# Substitutions in a minibinder against an Oceanospirillaceae heme-binding protein

The target is a heme-binding protein from Oceanospirillaceae, or possibly one domain of it. Its site combines an exposed strand with a neighbouring helical face. All structures and binding effects here are model predictions, not experimental findings.

Target sequence: MTTAAIQQTVAATESAIQLCMAAMEQAKSLQIQICVCVVDLAGEPLAAIRMNGAPLISPEVARKKAFTAVSFGKPTLDWQTNLANRQNVLLGLQSEPNFTFLGGGLPIKVNDTVVGAIGVSGGNEQQDIECATHAIQSVFHNN

Starting binder, 78 residues: DDDDDDDDEEVIRFEIIVWPPSDDVDEEEIIELALRLAERITELLGEPVEVTIKIESRRHRGRRYFVLDLEVRRRRRR

Co-folded model of the target and the binder:
Amino acid sequence: MTTAAIQQTVAATESAIQLCMAAMEQAKSLQIQICVCVVDLAGEPLAAIRMNGAPLISPEVARKKAFTAVSFGKPTLDWQTNLANRQNVLLGLQSEPNFTFLGGGLPIKVNDTVVGAIGVSGGNEQQDIECATHAIQSVFHNN
Amino acid sequence: DDDDDDDDEEVIRFEIIVWPPSDDVDEEEIIELALRLAERITELLGEPVEVTIKIESRRHRGRRYFVLDLEVRRRRRR
């Protein structure tokens, strides 16, 4: 393990914390309580936030949204359209313990390359997506 | 009754969990991240605040992680 590799690992963790904070900032603006989970390429968590008052199920749902988004490289909401007429695929994916088609999971891309994902749960579906989108835009600025 | 009742001045509480990718994470790096987090919270609120951060190290399935419990109290003006 080189010094450069160790520094890159710490920078990724710091970016994950920044993403969580930016999502929470948007949640406060929307007057909702959320949970956020940021995962790496392996779907392993790097950082998570749980706001006091967030729904009990939200930490797990946020993690599933992030896992699903990184696994397939696309927003979790896209699955709702994709699966509307593909019941066999839907049934197969529902057996996966970490899969969800609920909106609020977004892949994190740098130069069109997926490097991780963020998942947000706690508001309605549109609010969760807005928090996740805001977080990515705030930390990665049109990159 | 050693405190004023100001309905608009409350503790903000949240939890951050951090999973460093390496098992050999330097605890000083986690403390530094927590200090930067406290500074960012102060900037976002734009007023004097007291930030209390409790850091706990835990391990699950061989992976070390840190739980940061944050309490933010606005300084009362009374």

The binder's first strand pairs with the target through backbone hydrogen bonds to Leu46, Ala48, Arg50 and Asn52. Its helix lies against target Glu14, Ile17, Met21 and Glu25. Substitutions are always in the binder, and each mutant is compared with the current lead, initially the starting design.

## Trp19→Tyr and Leu44→Ile

With Trp19→Tyr and Leu44→Ile, predicted binding weakens. In the lead, Trp19 covers target Pro45 through Ala48, and Leu44 touches target Glu25. Tyrosine offers a smaller ring, but the mutant cannot be placed reliably and neither substitution is isolated.

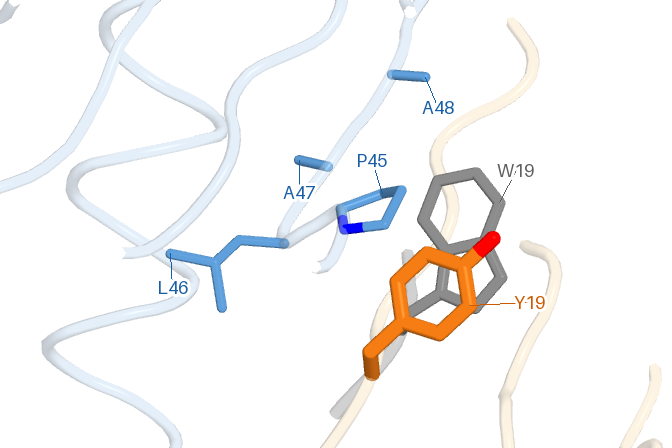
Trp19→Tyr beside target Pro45 through Ala48, with the old side chain gray, the new one orange and target residues blue. In every panel, a dashed line is a polar contact in that particular model; some don't hold up in repeat predictions, and the text doesn't count them.

## Asp7→Pro and Ile17→Glu

The model sees binding drop with Asp7→Pro and Ile17→Glu. Binder Asp7 is a loop residue with no lasting target contact, while binder Ile17 hydrogen-bonds to target Ala48 through its backbone. Glutamate could keep that bond, and the mutant's uncertain placement leaves the cause open.

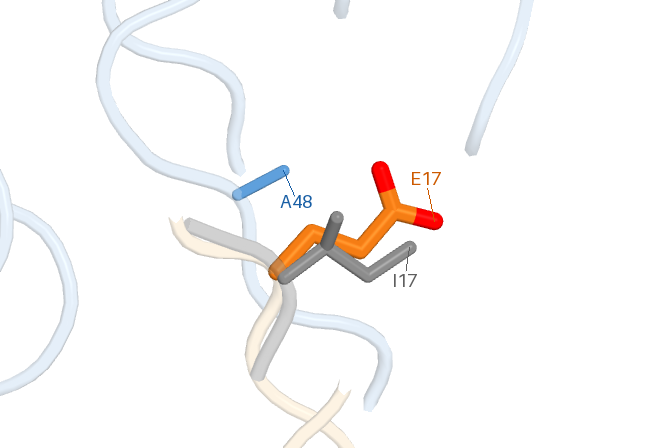
Ile17→Glu beside target Ala48.

## Glu15→Met and Arg63→Gln

Relative to the current lead, Glu15→Met with Arg63→Gln is predicted to bind worse. Binder Glu15 pairs with target Arg50, and binder Arg63 with target Glu44. Neutral replacements can form neither salt bridge, which may explain why no dependable complex emerges.

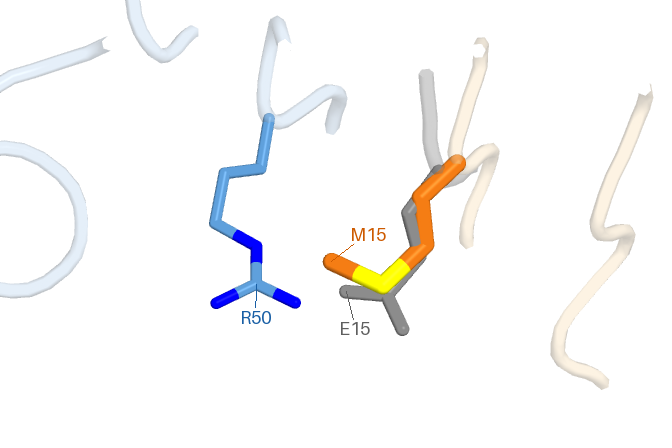
Glu15→Met near target Arg50, overlaid on the earlier design's pose.

## Leu33→His and Leu44→Ile

With Leu33→His and Leu44→Ile, predicted binding improves. Both helix positions keep their partners: His33 rests on target Glu14 and Ile17, and Ile44 on target Glu25. Histidine's polar ring may suit a partly charged surface, though the contacts do not separate the two effects. This mutant becomes the current lead.

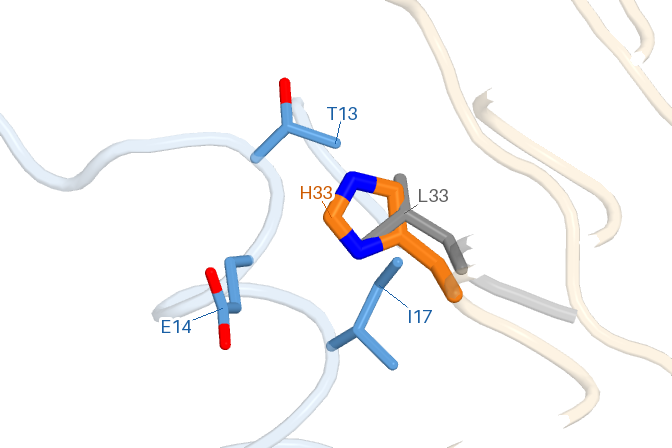
Leu33→His beside target Thr13, Glu14 and Ile17.

## Glu27→Arg and Leu37→Val

Modelled binding falls sharply with Glu27→Arg and Leu37→Val. Binder Glu27 has no persistent target contact, whereas Leu37 sits against target Ile17 and Met21. The pair reverses a charge and shortens a hydrophobic side chain, but without a trustworthy pose neither can be blamed.

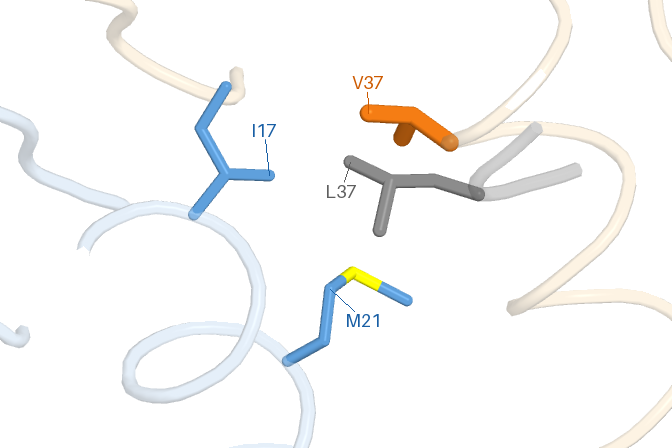
Leu37→Val near target Ile17 and Met21, superimposed on the earlier design's pose.

## Leu37→Arg and Arg63→Leu

Against the current lead, Leu37→Arg with Arg63→Leu is expected to bind far worse. A charge replaces the leucine facing hydrophobic target Ile17 and Met21, and Leu63 cannot form a salt bridge with target Glu44. Either could hurt, and the mutant's position is unresolved.

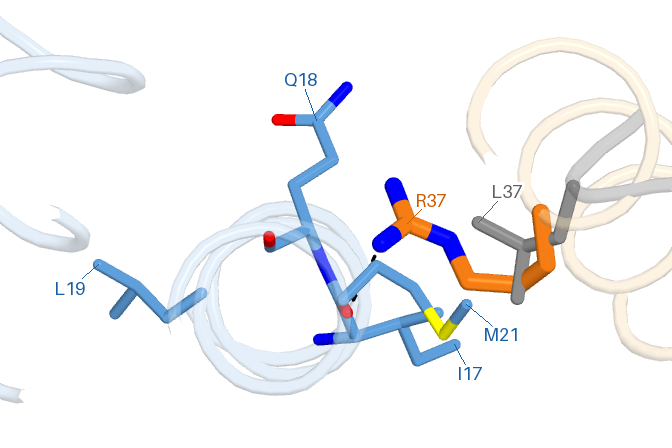
Leu37→Arg near target Ile17, Gln18, Leu19 and Met21.

## Ile17→Glu and Leu37→Val

With Ile17→Glu and Leu37→Val, predicted binding improves greatly. Binder Glu17 keeps the backbone bond to target Ala48 and now packs against it too. Val37 retains target Met21 but no longer reaches target Ile17.

Elsewhere, binder Phe14 gains target Met51, binder His33 hydrogen-bonds to target Glu14, and binder Arg40 meets target Met21, while binder Trp19 leaves target Ala47 and Ala48. The smaller valine may let the interface resettle, but the credit belongs to the pair. Each substitution appeared earlier in a losing mutant, so context evidently matters. Both enter the current lead.

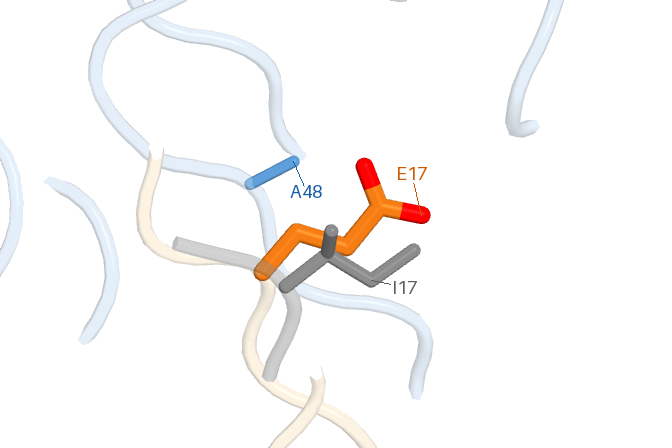
Ile17→Glu next to target Ala48.

## Thr42→Val

Binding drops steeply with Thr42→Val, according to the model. Neither side chain holds a target contact, but the binder's neighbouring Ile41 loses target Met21. Exchanging a hydroxyl for a methyl may shift the helix, an indirect and uncertain explanation.

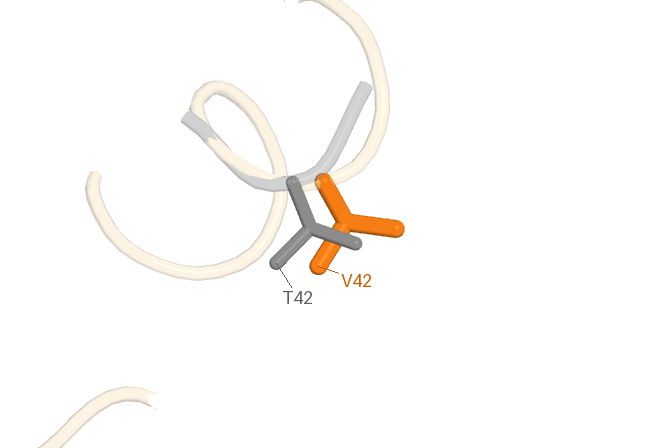
Thr42→Val, with no target residue near enough to draw.

## His33→Leu

Compared with the current lead, His33→Leu is predicted to bind much worse. Histidine packs against target Thr13 and Ile17 and hydrogen-bonds to target Glu14, while leucine keeps only Ile17. This isolated reversion suggests that the position benefits from a side chain able to both pack and make polar contacts.

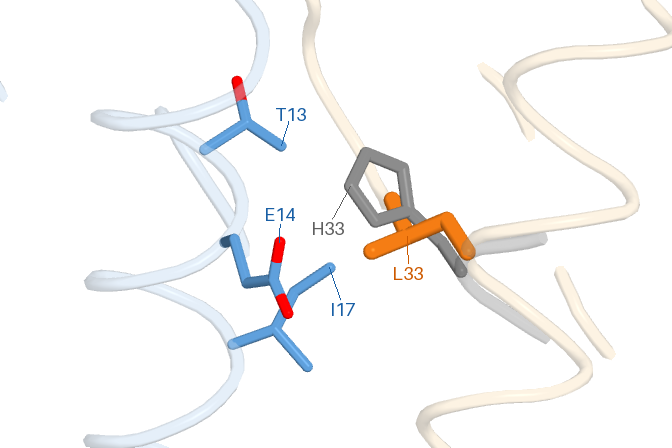
His33→Leu beside target Thr13, Glu14 and Ile17.

## Glu29→Arg

With Glu29→Arg, predicted binding weakens. Both side chains only graze target Val10. Farther away, binder Phe14 loses target Met51 and binder His33 loses its hydrogen bond to target Glu14, so the charge reversal may act indirectly.

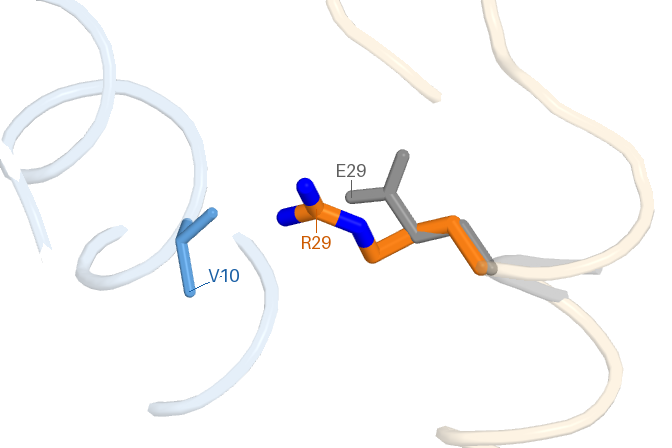
Glu29→Arg near target Val10.

## Phe14→Trp and Arg63→Phe

Computed binding falls a long way with Phe14→Trp and Arg63→Phe. Trp14 keeps target Met24, Ile49 and Met51 but loses Met21. Phe63 gives up both the salt bridge to target Glu44 and the hydrogen bond to target Pro45's backbone. Binder Arg74 also approaches the like-charged target Lys28. Any of these could contribute.

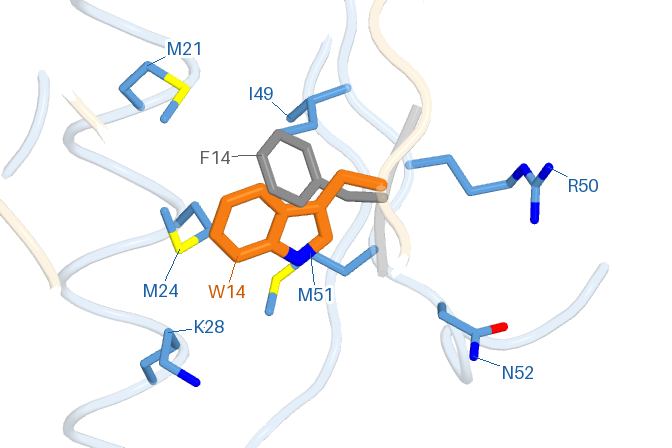
Phe14→Trp among target Met21, Met24, Ile49 and Met51.

## Arg13→Lys

Relative to the current lead, Arg13→Lys is expected to bind worse. Lysine preserves the charge, the backbone bond and the packing with target Asn52, yet binder Phe14 loses target Met51. Arginine's broader tip may help seat this end of the strand, though the local contacts show no difference.

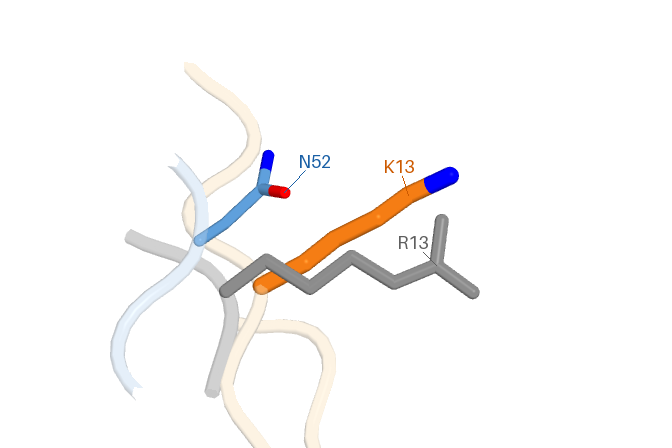
Arg13→Lys beside target Asn52.

## Arg13→Thr and Arg63→Asp

With Arg13→Thr and Arg63→Asp, predicted binding weakens severely. Binder Thr13 hydrogen-bonds to target Asn52 but lacks the earlier backbone pairing and packing, and binder Phe14 again loses target Met51. Asp63 puts a negative charge near target Glu44, plausibly turning attraction into repulsion.

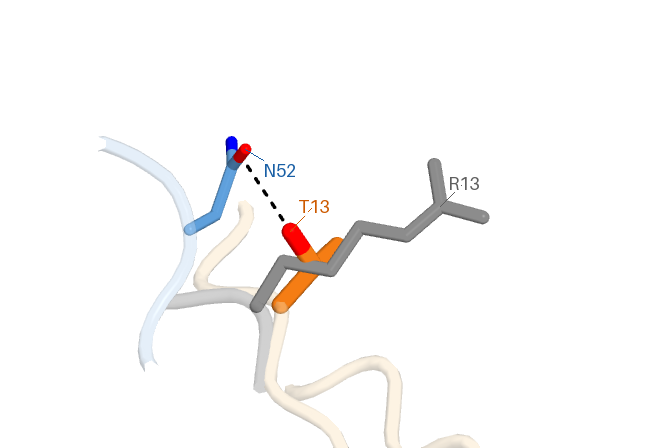
Arg13→Thr beside target Asn52.

## Ile16→Pro and Glu17→Tyr

The model shows a large drop in binding for Ile16→Pro with Glu17→Tyr, and no reliable pose. In the lead, these residues contact target Ile49 and Ala48, respectively. Proline lacks an amide hydrogen and tends to distort strands, making it a suspect, but the bulky tyrosine could also interfere.

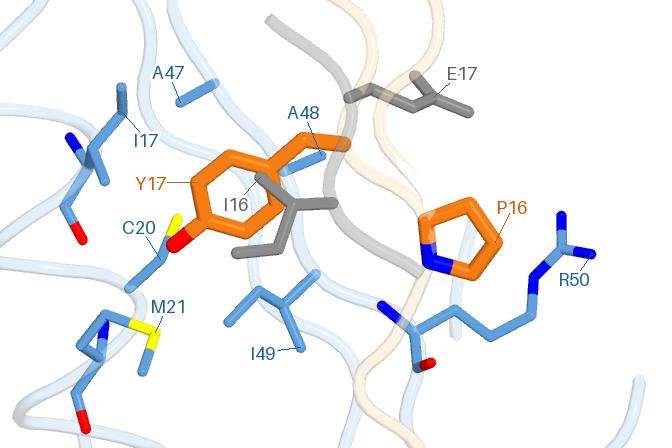
Ile16→Pro and Glu17→Tyr near target Ile17, Met21, Ala48 and Ile49, overlaid on the earlier design's pose.

## Glu29→Leu

Glu29→Leu is predicted to bind about as well as the current lead, which stays in place. The faint contact with target Val10 disappears, as does binder His33's hydrogen bond to target Glu14. Position 29 apparently needs no negative charge, and losing that bond is unlikely to explain the arginine result by itself.

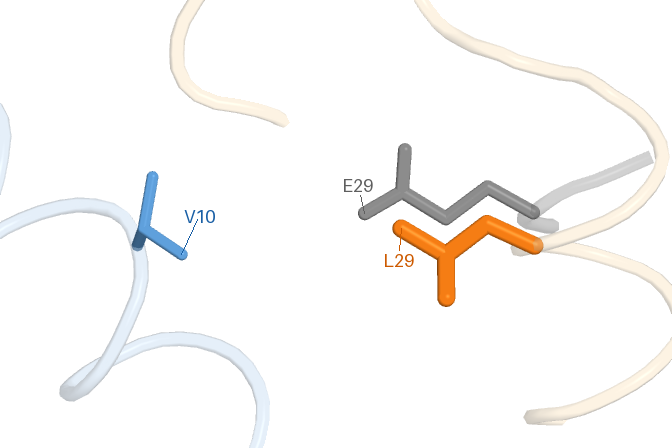
Glu29→Leu near target Val10.

## Trp19→Phe and Ile41→Glu

With Trp19→Phe and Ile41→Glu, predicted binding weakens greatly. The ring that lay on target Pro45 and Leu46 shrinks, and a charge replaces the isoleucine against target Met21. Both could erode hydrophobic packing, but the model finds no convincing arrangement to inspect.

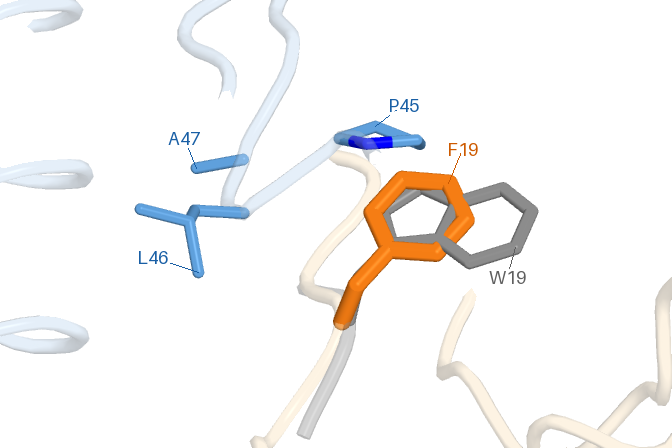
Trp19→Phe beside target Pro45, Leu46 and Ala47.

## Ile16→Leu

Modelled binding rises with Ile16→Leu. Leucine still packs against target Ile49, and binder Ile12 gains target Met51. Moving the side-chain branch away from the backbone may let the strand fit more closely. This mutant becomes the current lead.

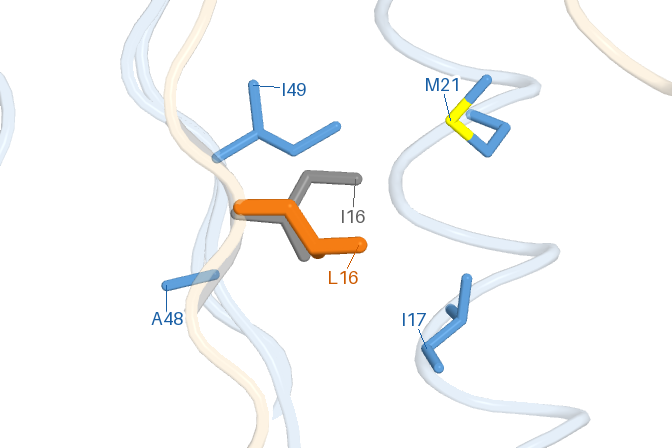
Ile16→Leu among target Ile17, Met21, Ala48 and Ile49.

## Leu16→Ile and Arg74→Val

Against the current lead, Leu16→Ile with Arg74→Val is predicted to bind worse. Ile16 keeps target Ile49, and position 74 has no stable target contact either way. Binder Ile44 gains target Met21, but binder Ile12 loses target Met24 and Met51, and binder Phe14 loses Met51. This fits a preference for leucine at position 16, although Val74 may contribute.

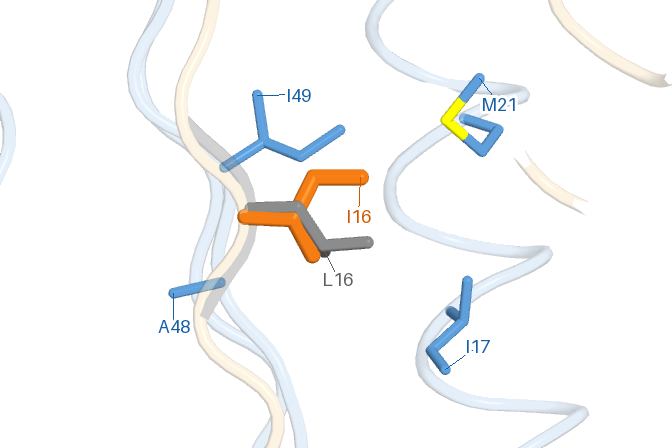
Leu16→Ile among target Ile17, Met21, Ala48 and Ile49.

## Asp4→Glu and Phe14→Ile

With Asp4→Glu and Phe14→Ile, predicted binding holds roughly steady, and the current lead is retained. Binder position 4 stays free of lasting target contacts. Ile14 keeps target Met24 and Ile49 but loses Met21 and Met51, while binder Ile12 and Leu16 also lose their packing. The contacts do not explain why this costs so little.

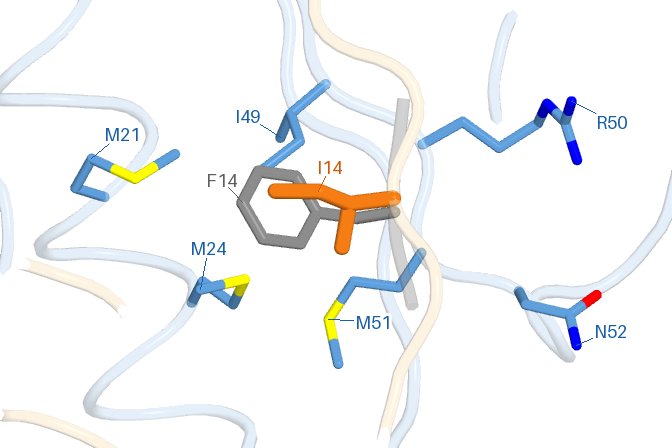
Phe14→Ile among target Met21, Met24, Ile49 and Met51.

## The resulting design

The best design carries Ile16→Leu, Ile17→Glu, Leu33→His, Leu37→Val and Leu44→Ile. It is predicted to bind far better than the start, and its interface is modelled with confidence.

Final binder: DDDDDDDDEEVIRFELEVWPPSDDVDEEEIIEHALRVAERITEILGEPVEVTIKIESRRHRGRRYFVLDLEVRRRRRR

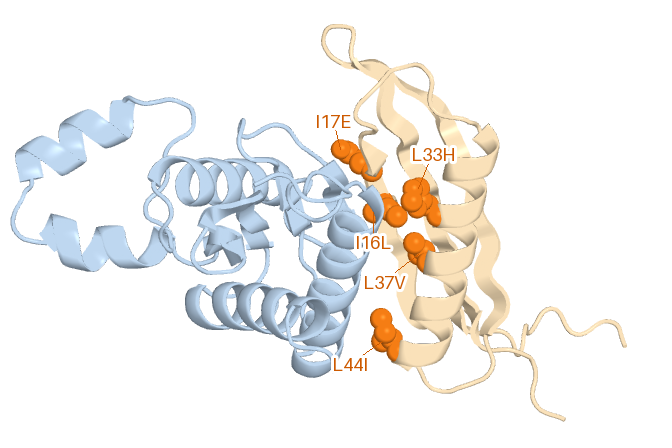
The final complex, with the target pale blue, the binder pale orange and side chains that differ from the start as orange spheres.

## What the target wants from a binder

The predictions favor a strand whose positions 13, 15, 17 and 19 pair with the backbone of target Asn52, Arg50, Ala48 and Leu46. Hydrophobic binder residues at 12, 14 and 16 cover target Met21, Met24, Ile49 and Met51. Single substitutions support arginine over lysine at 13 and leucine over isoleucine at 16, while 14 appears to tolerate isoleucine. Trp19 covers target Pro45 and Leu46, and both mutants with smaller rings fare worse, though each carries a second change.

On the binder's helix, the predictions favor histidine at 33, against target Thr13, Glu14 and Ile17. Val37, which succeeds together with binder Glu17, joins Ile41 on target Met21, and binder Ile44 and Leu45 rest on target Glu25 and Lys28. Complementary charges border this packing: binder Glu15, Arg36, Arg40 and Arg63 meet target Arg50, Glu14, Glu25 and Glu44, respectively. Every mutant lacking Arg63 is predicted to bind worse, but none tests it alone.

On weaker evidence from paired substitutions, the predictions argue against proline in the pairing strand, charge at binder positions 37 or 41, and an acid facing target Glu44. They also disfavor Arg29 and Val42 in the binder, showing that positions with little or no target contact can still matter.